# Fitting a helical minibinder to elongation factor P

A phenylalanine juts from a strand of elongation factor P, from Wolbachia sp. subsp. Brugia malayi, and two helices of a 93-residue minibinder meet its ring.

Target sequence: MAERANDIRPGQVLEHNGGLFLVVSIMHTQPGKGGAYIQAEMKNIKTGAKLYERFRSDATIRRAILDEEEYIYLFTEGNIVNLMHPSNYEQITINLDLLEEKKIYLQDNMRIKVVTYQDKIIFAHVPDYVRLTVKETESFIKGQTITSSYKPAVLENGMRINVPQFIKEEDKIVVYTPDDSYYERVKE

Starting binder: MSLKSRKKFVGDLRKHVGNLELKMKNKQEKKALAYIAGSAVKAIKKGNAKMVIKVVRAIRIVIAHVEITEETKKPLKELKSLLKRIEEVAKSN

Backbone model:
Amino acid sequence: MAERANDIRPGQVLEHNGGLFLVVSIMHTQPGKGGAYIQAEMKNIKTGAKLYERFRSDATIRRAILDEEEYIYLFTEGNIVNLMHPSNYEQITINLDLLEEKKIYLQDNMRIKVVTYQDKIIFAHVPDYVRLTVKETESFIKGQTITSSYKPAVLENGMRINVPQFIKEEDKIVVYTPDDSYYERVKE
Amino acid sequence: MSLKSRKKFVGDLRKHVGNLELKMKNKQEKKALAYIAGSAVKAIKKGNAKMVIKVVRAIRIVIAHVEITEETKKPLKELKSLLKRIEEVAKSN
């Protein structure tokens, strides 16, 4: 898909230099009377190599057309993640490495977003919000002054995150997976 | 898991999955069940108790979507019962 450089946004994938590049960040600049520019930090999807490009705002760029589909996580065997489409039951596999560090969030029946370009899988994402049980943390003592700081906790999946002082062992919480942070406590 | 139990579970699993597949109408659903059942057979043969538990749970997810009809009612019930027994044995090892 062809469009103007001014319209590119982080998270888009560009067809550039014979490859696919994920736009990581952008900065718009307008020097004096010379016209506006887009400075883009990009990453080659296949190699991971960073590329910094400057485009004129009116330059034609080609955005990759991506398809997104949610699949149900079934199980992992070795590096093979088995998924099933929730309505048409198509079974697919992805390499565990595609999830990188977020593989720690995998749970039975979880919805995994699979992103394809021309029938090739290029990304997979866990949900932004995942429910997890606190396995270990320090108890809050009645009458203790609550500080502004969080306390460490270990979750059922082995993750170590900081949680508010009122969180206790066996509490269920929601984690914001993009930055691995406490989001809220789940009420029973 | 003992070798005798593993051989019996493999045979029973193939039988009950086959019986259910004969009554299912959705082609992709049958394909998904066949693939995951094959993974279960492999895990049972290897005696990999942790993997057996994972794959049994995956089979439950798949068959939860199978339409209950007069034709699938009995095969579903029998497969669910078998999966329960397999999981119980795998957990005790």

That ring is the target's Phe75, flanked on its strand by Leu74 and Glu77. Binder helices 2 and 3 cover this strand and reach toward the target's Met84 and Tyr89. Every structure and outcome here comes from a prediction model, so treat them as plausible estimates rather than measurements. Each step alters the baseline, the best design so far, and is judged against it.

## Around Tyr89 and along helix 2

The first step changes binder asparagine 26 to glutamine, in a loop that rests against the target's Tyr89. The modelled interface holds steady. Gln26 keeps that contact, and the backbone of binder His65 gains a hydrogen bond to Tyr89 without evident benefit. Asn26 stays.

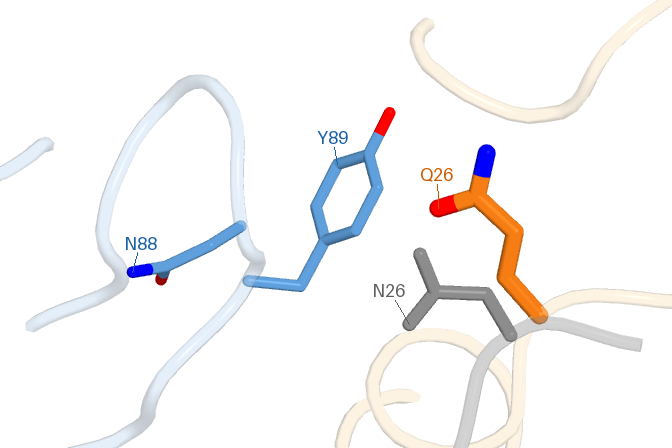
Asparagine 26 to glutamine, with the old side chain in gray, the new one in orange, and target Asn88 and Tyr89 in blue. Dashes in these pictures mark polar contacts in a single prediction; only those that persist from model to model count as bonds in the text.

Next comes lysine 42 to arginine, at a helix 2 position with no lasting target contact. The modelled interface is essentially unchanged. Arginine finds no steady partner either, so the baseline keeps lysine.

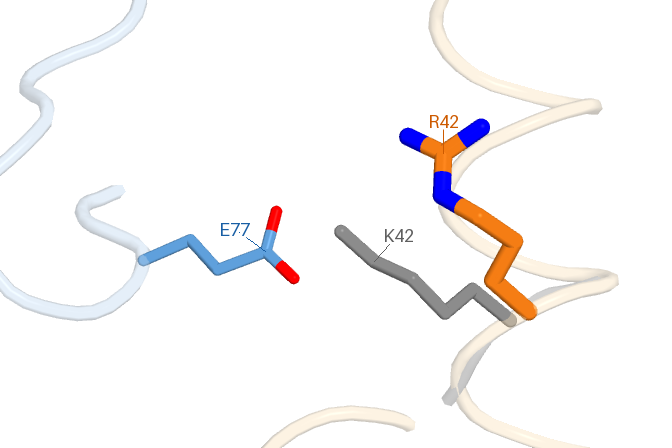
Lysine 42 to arginine, with target Glu77.

Binder Ile36 lies against the target's Leu74 and Phe75. Changing isoleucine 36 to valine improves the modelled interface, and Val36 joins the baseline. Valine only grazes those two residues, but binder Tyr35 now leans on target Phe75 and Asn82, while binder Met51 leaves Phe75. Removing a methylene group may let the neighboring tyrosine settle closer.

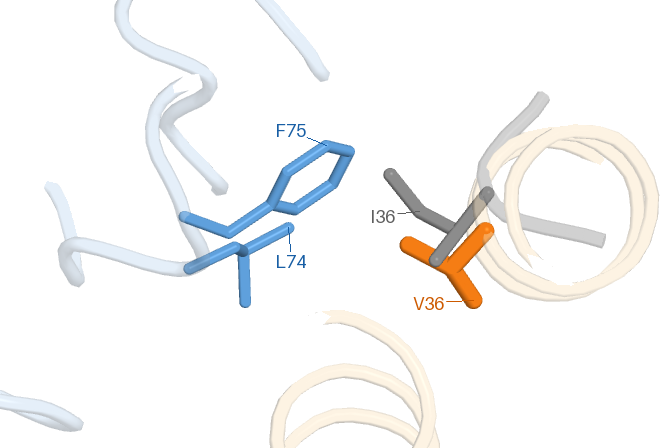
Isoleucine 36 to valine, with target Leu74 and Phe75.

This step pairs glutamine 28 to lysine with alanine 32 to glutamate. Binder Gln28 touches target Tyr89, while Ala32 just brushes the target's Met84, Tyr89 and Gln91. The modelled interface deteriorates sharply, and both substitutions are dropped. The binder can no longer be placed reliably, so there are no new contacts to read. A charged glutamate may fit poorly into alanine's small space, but the lysine could also be responsible.

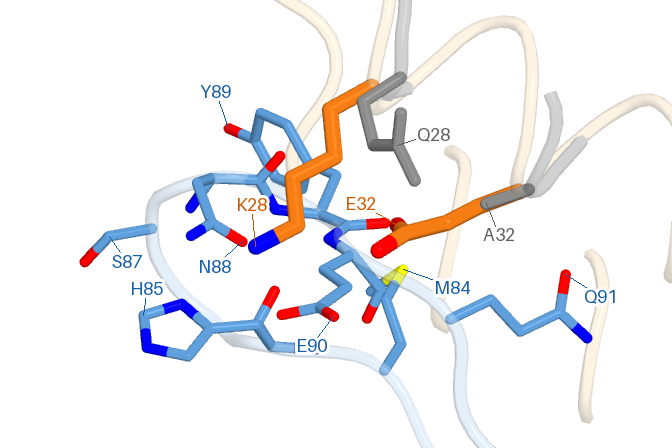
Alanine 32 to glutamate and glutamine 28 to lysine, laid onto the earlier pose, with target residues including Met84, Tyr89 and Gln91.

Glutamate 29 to leucine comes together with arginine 85 to valine. Binder Glu29 sits against target Tyr89, whereas Arg85, on helix 4, has no regular target partner. The modelled interface improves greatly, and both are carried forward. Leu29 still meets Tyr89, and Val85 remains out of contact. A nonpolar side chain plausibly suits the aromatic ring better than a carboxylate does, although this step cannot divide the credit.

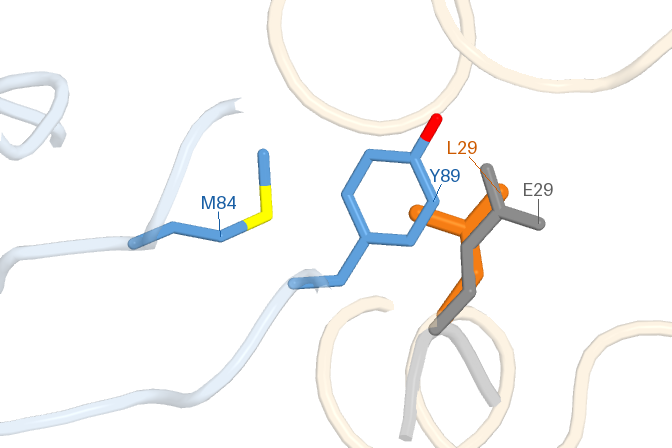
Glutamate 29 to leucine, with target Met84 and Tyr89.

## Across the face from Asn109 to Tyr89

Asparagine 26 to methionine is combined with isoleucine 61 to asparagine. Binder Asn26 touches target Tyr89, and Ile61, on helix 3, nestles against the target's Leu74, Asp108 and Asn109. The modelled interface deteriorates, so neither is kept. Met26 still reaches Tyr89, but Asn61 trades isoleucine's packing for a hydrogen bond to Asn109, and binder Ala32 no longer rests on target Gln91. The new bond may not repay the lost cover over Leu74, though methionine could contribute too.

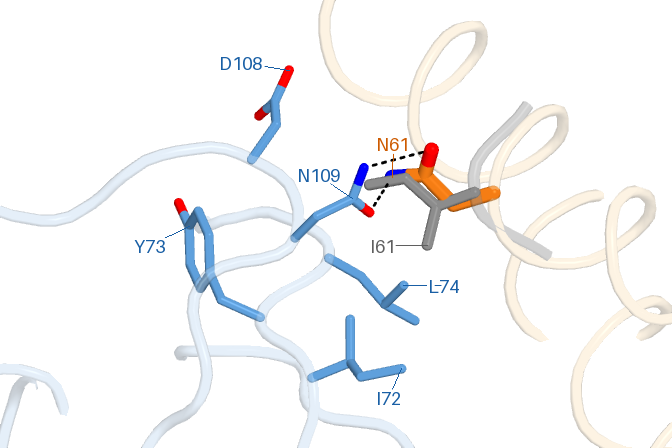
Isoleucine 61 to asparagine, with target residues including Leu74, Asp108 and Asn109.

Serine 39 to alanine removes a hydroxyl from a binder residue lying against target Phe75. Here the modelled interface deteriorates, and serine stays. The binder adopts another pose, with Ala39 against target Tyr89. The hydroxyl may help favor the original placement, but the contacts do not show how.

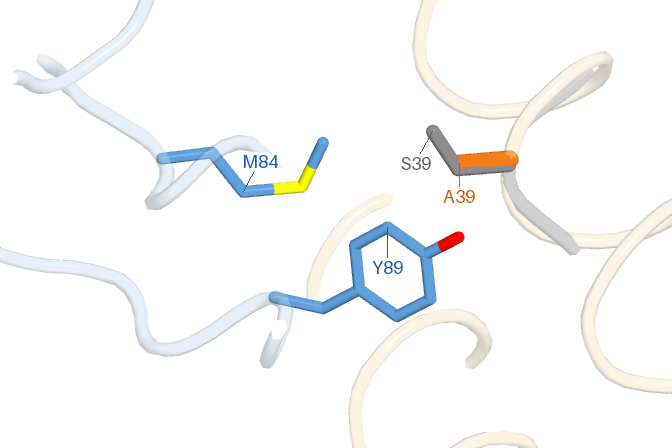
Serine 39 to alanine, with the old binder laid onto the new pose beside target Met84 and Tyr89.

Leucine 29 to tyrosine puts an aromatic ring where the binder meets target Tyr89. The result is a large deterioration in the modelled interface, and Leu29 remains. The binder is repositioned so that Tyr29 touches target Phe75 instead. The space beside Tyr89 probably accommodates a compact aliphatic group more easily than a long, rigid one.

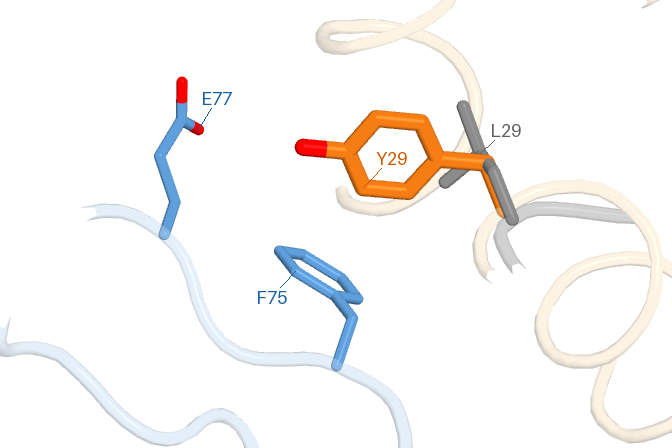
Leucine 29 to tyrosine, with the old binder laid onto the new pose beside target Phe75 and Glu77.

## The strand from Leu74 to Glu77

Binder Ala43 makes no consistent contact with the target. With alanine 43 to glutamine, the modelled interface improves, and Gln43 enters the baseline. Its amide forms a hydrogen bond to target Glu77, and binder His65 gains contact with target Met84. The longer side chain apparently carries a donor across a gap that alanine cannot span.

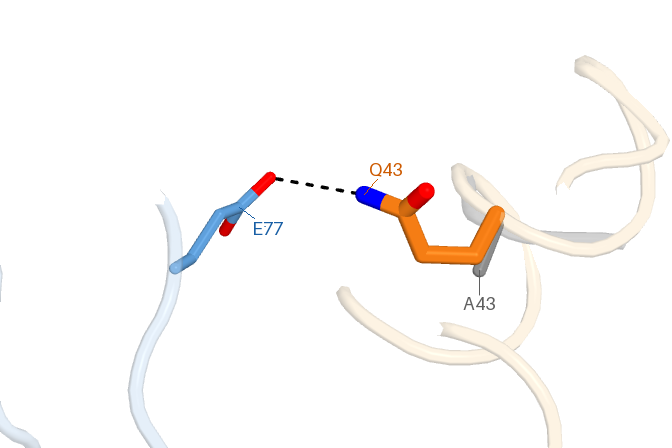
Alanine 43 to glutamine, with target Glu77.

Lysine 42 to arginine returns, now alongside alanine 58 to valine. In this baseline, binder Lys42 forms a salt bridge with target Glu77, and Ala58 sits against the target's Leu74 and Phe75. The modelled interface deteriorates severely, and the pair is discarded. Both new residues keep those partners, yet the target's Glu77 loses its hydrogen bond to binder Gln43 and its contact with Met51, and Phe75 parts from binder Val55. Branched valine may wedge the helices away from the strand. Arginine's earlier neutrality supports that reading, although it came in a different baseline.

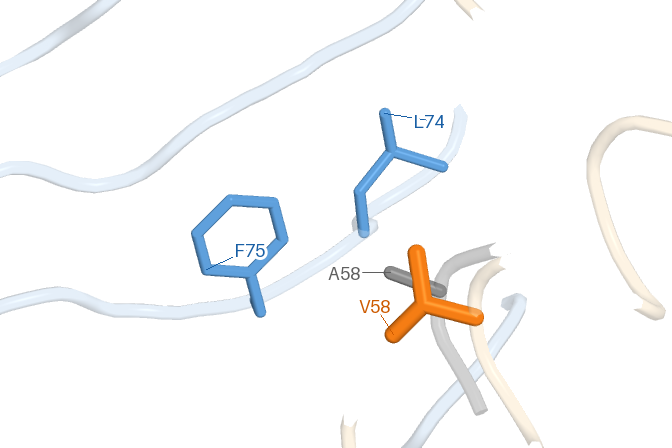
Alanine 58 to valine, with target Leu74 and Phe75.

The next step makes leucine 29 to tryptophan and isoleucine 61 to tryptophan together. Beforehand, the leucine touches target Tyr89, and the isoleucine touches target Leu74, Asp108 and Asn109. The modelled interface deteriorates greatly, leaving the baseline as it is. In a rearranged complex, Trp29 meets target Phe75, and Trp61 meets target Leu74, Asn82 and Gln91. Either ring may be too bulky for the original fit, and the shift at position 29 echoes the one seen with tyrosine.

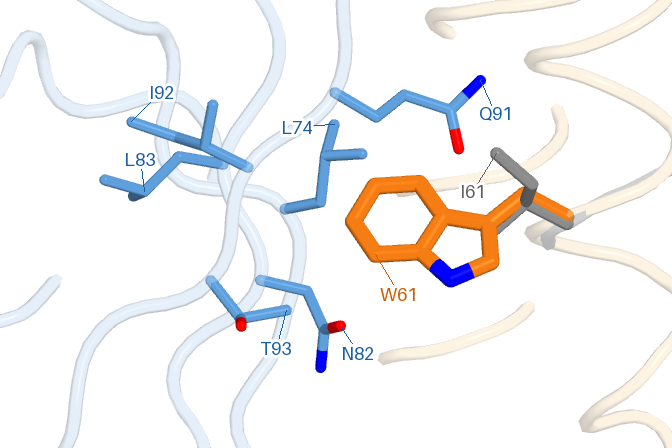
Isoleucine 61 to tryptophan, with the old binder laid onto the new pose and target residues including Leu74, Asn82 and Gln91.

Lysine 42 to histidine replaces the binder's salt-bridge partner for target Glu77. The modelled interface comes out about the same, and lysine is retained. The shorter, mostly uncharged histidine has no steady target contact, suggesting that the bridge adds little, as is common for ion pairs exposed to water.

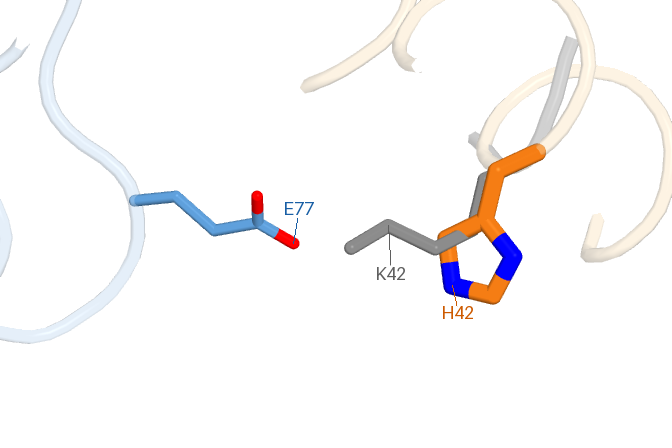
Lysine 42 to histidine, with target Glu77.

## Helix 3 beside Phe75 and Thr76

Binder Met51 lies along target Glu77. On changing methionine 51 to tryptophan, the modelled interface deteriorates, so methionine stays. Tryptophan keeps the Glu77 contact and adds target Thr76, so the contacts alone do not explain the decline. Perhaps a rigid ring adapts less well to this edge than a flexible chain.

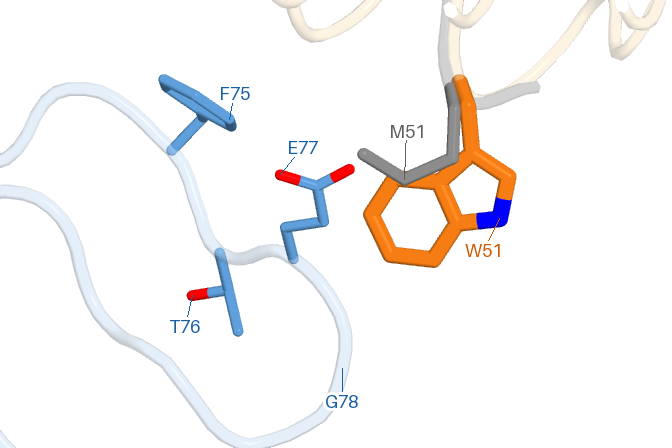
Methionine 51 to tryptophan, with target Phe75, Thr76, Glu77 and Gly78.

One helical turn along, valine 55 to methionine lengthens a binder side chain that touches target Phe75. There is no appreciable change in the modelled interface, and Val55 remains. Methionine meets the same ring, so either nonpolar shape seems to serve.

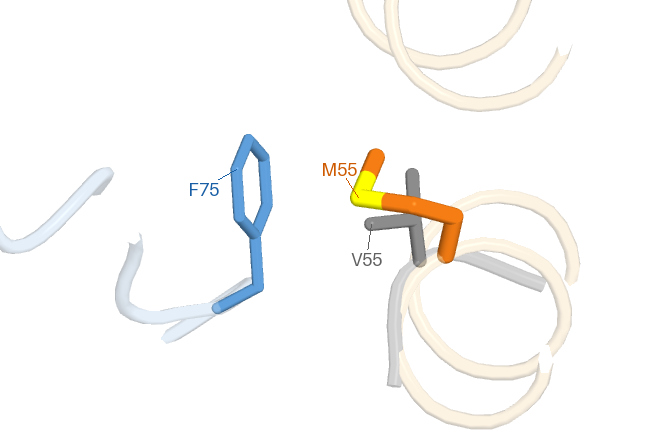
Valine 55 to methionine, with target Phe75.

Glutamate 21 to alanine is paired with lysine 54 to arginine. Binder Glu21, on helix 1, has no stable target contact, and Lys54 only skims target Phe75. The modelled interface deteriorates, and neither substitution is adopted. Ala21 stays out of contact, while Arg54 lightly brushes target Phe75 and Thr76. These small differences offer no clear explanation.

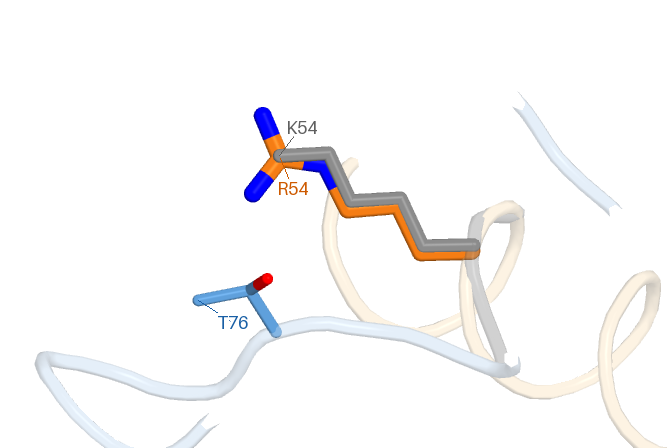
Lysine 54 to arginine, with target Thr76.

Methionine 51 to threonine shortens the binder side chain resting on target Glu77. This makes the modelled interface deteriorate, and Met51 is kept. Threonine no longer holds any target contact. Taken with the tryptophan result, this suggests that the position benefits from both reach and flexibility.

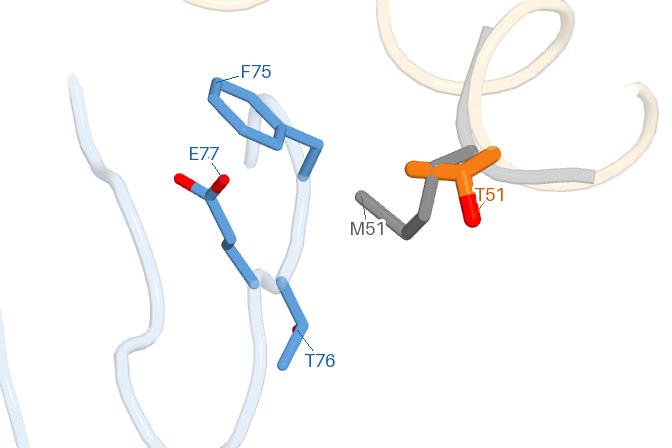
Methionine 51 to threonine, with target Phe75, Thr76 and Glu77.

## The whole interface

The best design in the series carries glutamate 29 to leucine, isoleucine 36 to valine, alanine 43 to glutamine and arginine 85 to valine. Its modelled interface is greatly improved over the start and is predicted with confidence.

Final binder: MSLKSRKKFVGDLRKHVGNLELKMKNKQLKKALAYVAGSAVKQIKKGNAKMVIKVVRAIRIVIAHVEITEETKKPLKELKSLLKVIEEVAKSN

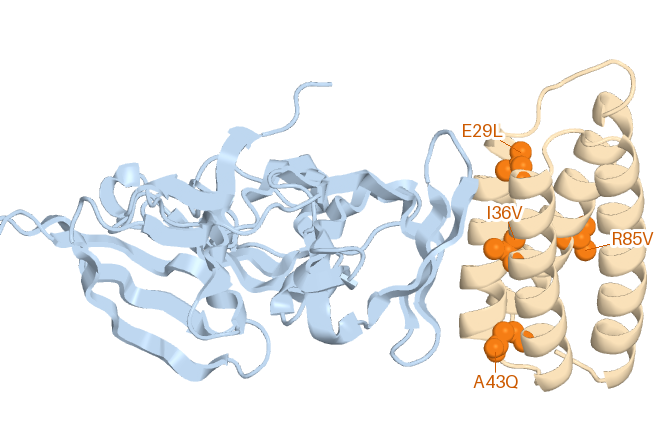
The final complex, with the target in pale blue, the binder in pale orange, and side chains that differ from the start as orange spheres.

The predictions favor a binder that covers the target's Leu74, Phe75 and Met84 with modestly sized side chains. On helix 3, that means a small alanine at 58, valine or methionine at 55, and aliphatic residues at 61 and 62. On helix 2, valine is preferred to isoleucine at 36 and serine to alanine at 39, while Tyr35 lies against target Phe75 and Gln91 and hydrogen-bonds to Asn82.

Binder Asn26, Gln28, Leu29 and His65 surround target Tyr89, and the best-ranked designs have leucine at 29. At target Glu77, the predictions favor a hydrogen-bonding glutamine at binder position 43 and a flexible methionine at 51, while the salt bridge from 42 appears dispensable.

They disfavor large rings at binder positions 29 and 51, and a short threonine at 51. Paired substitutions also warn, less conclusively, against new charges at 28 and 32, added bulk at 58, and a polar or oversized residue at 61.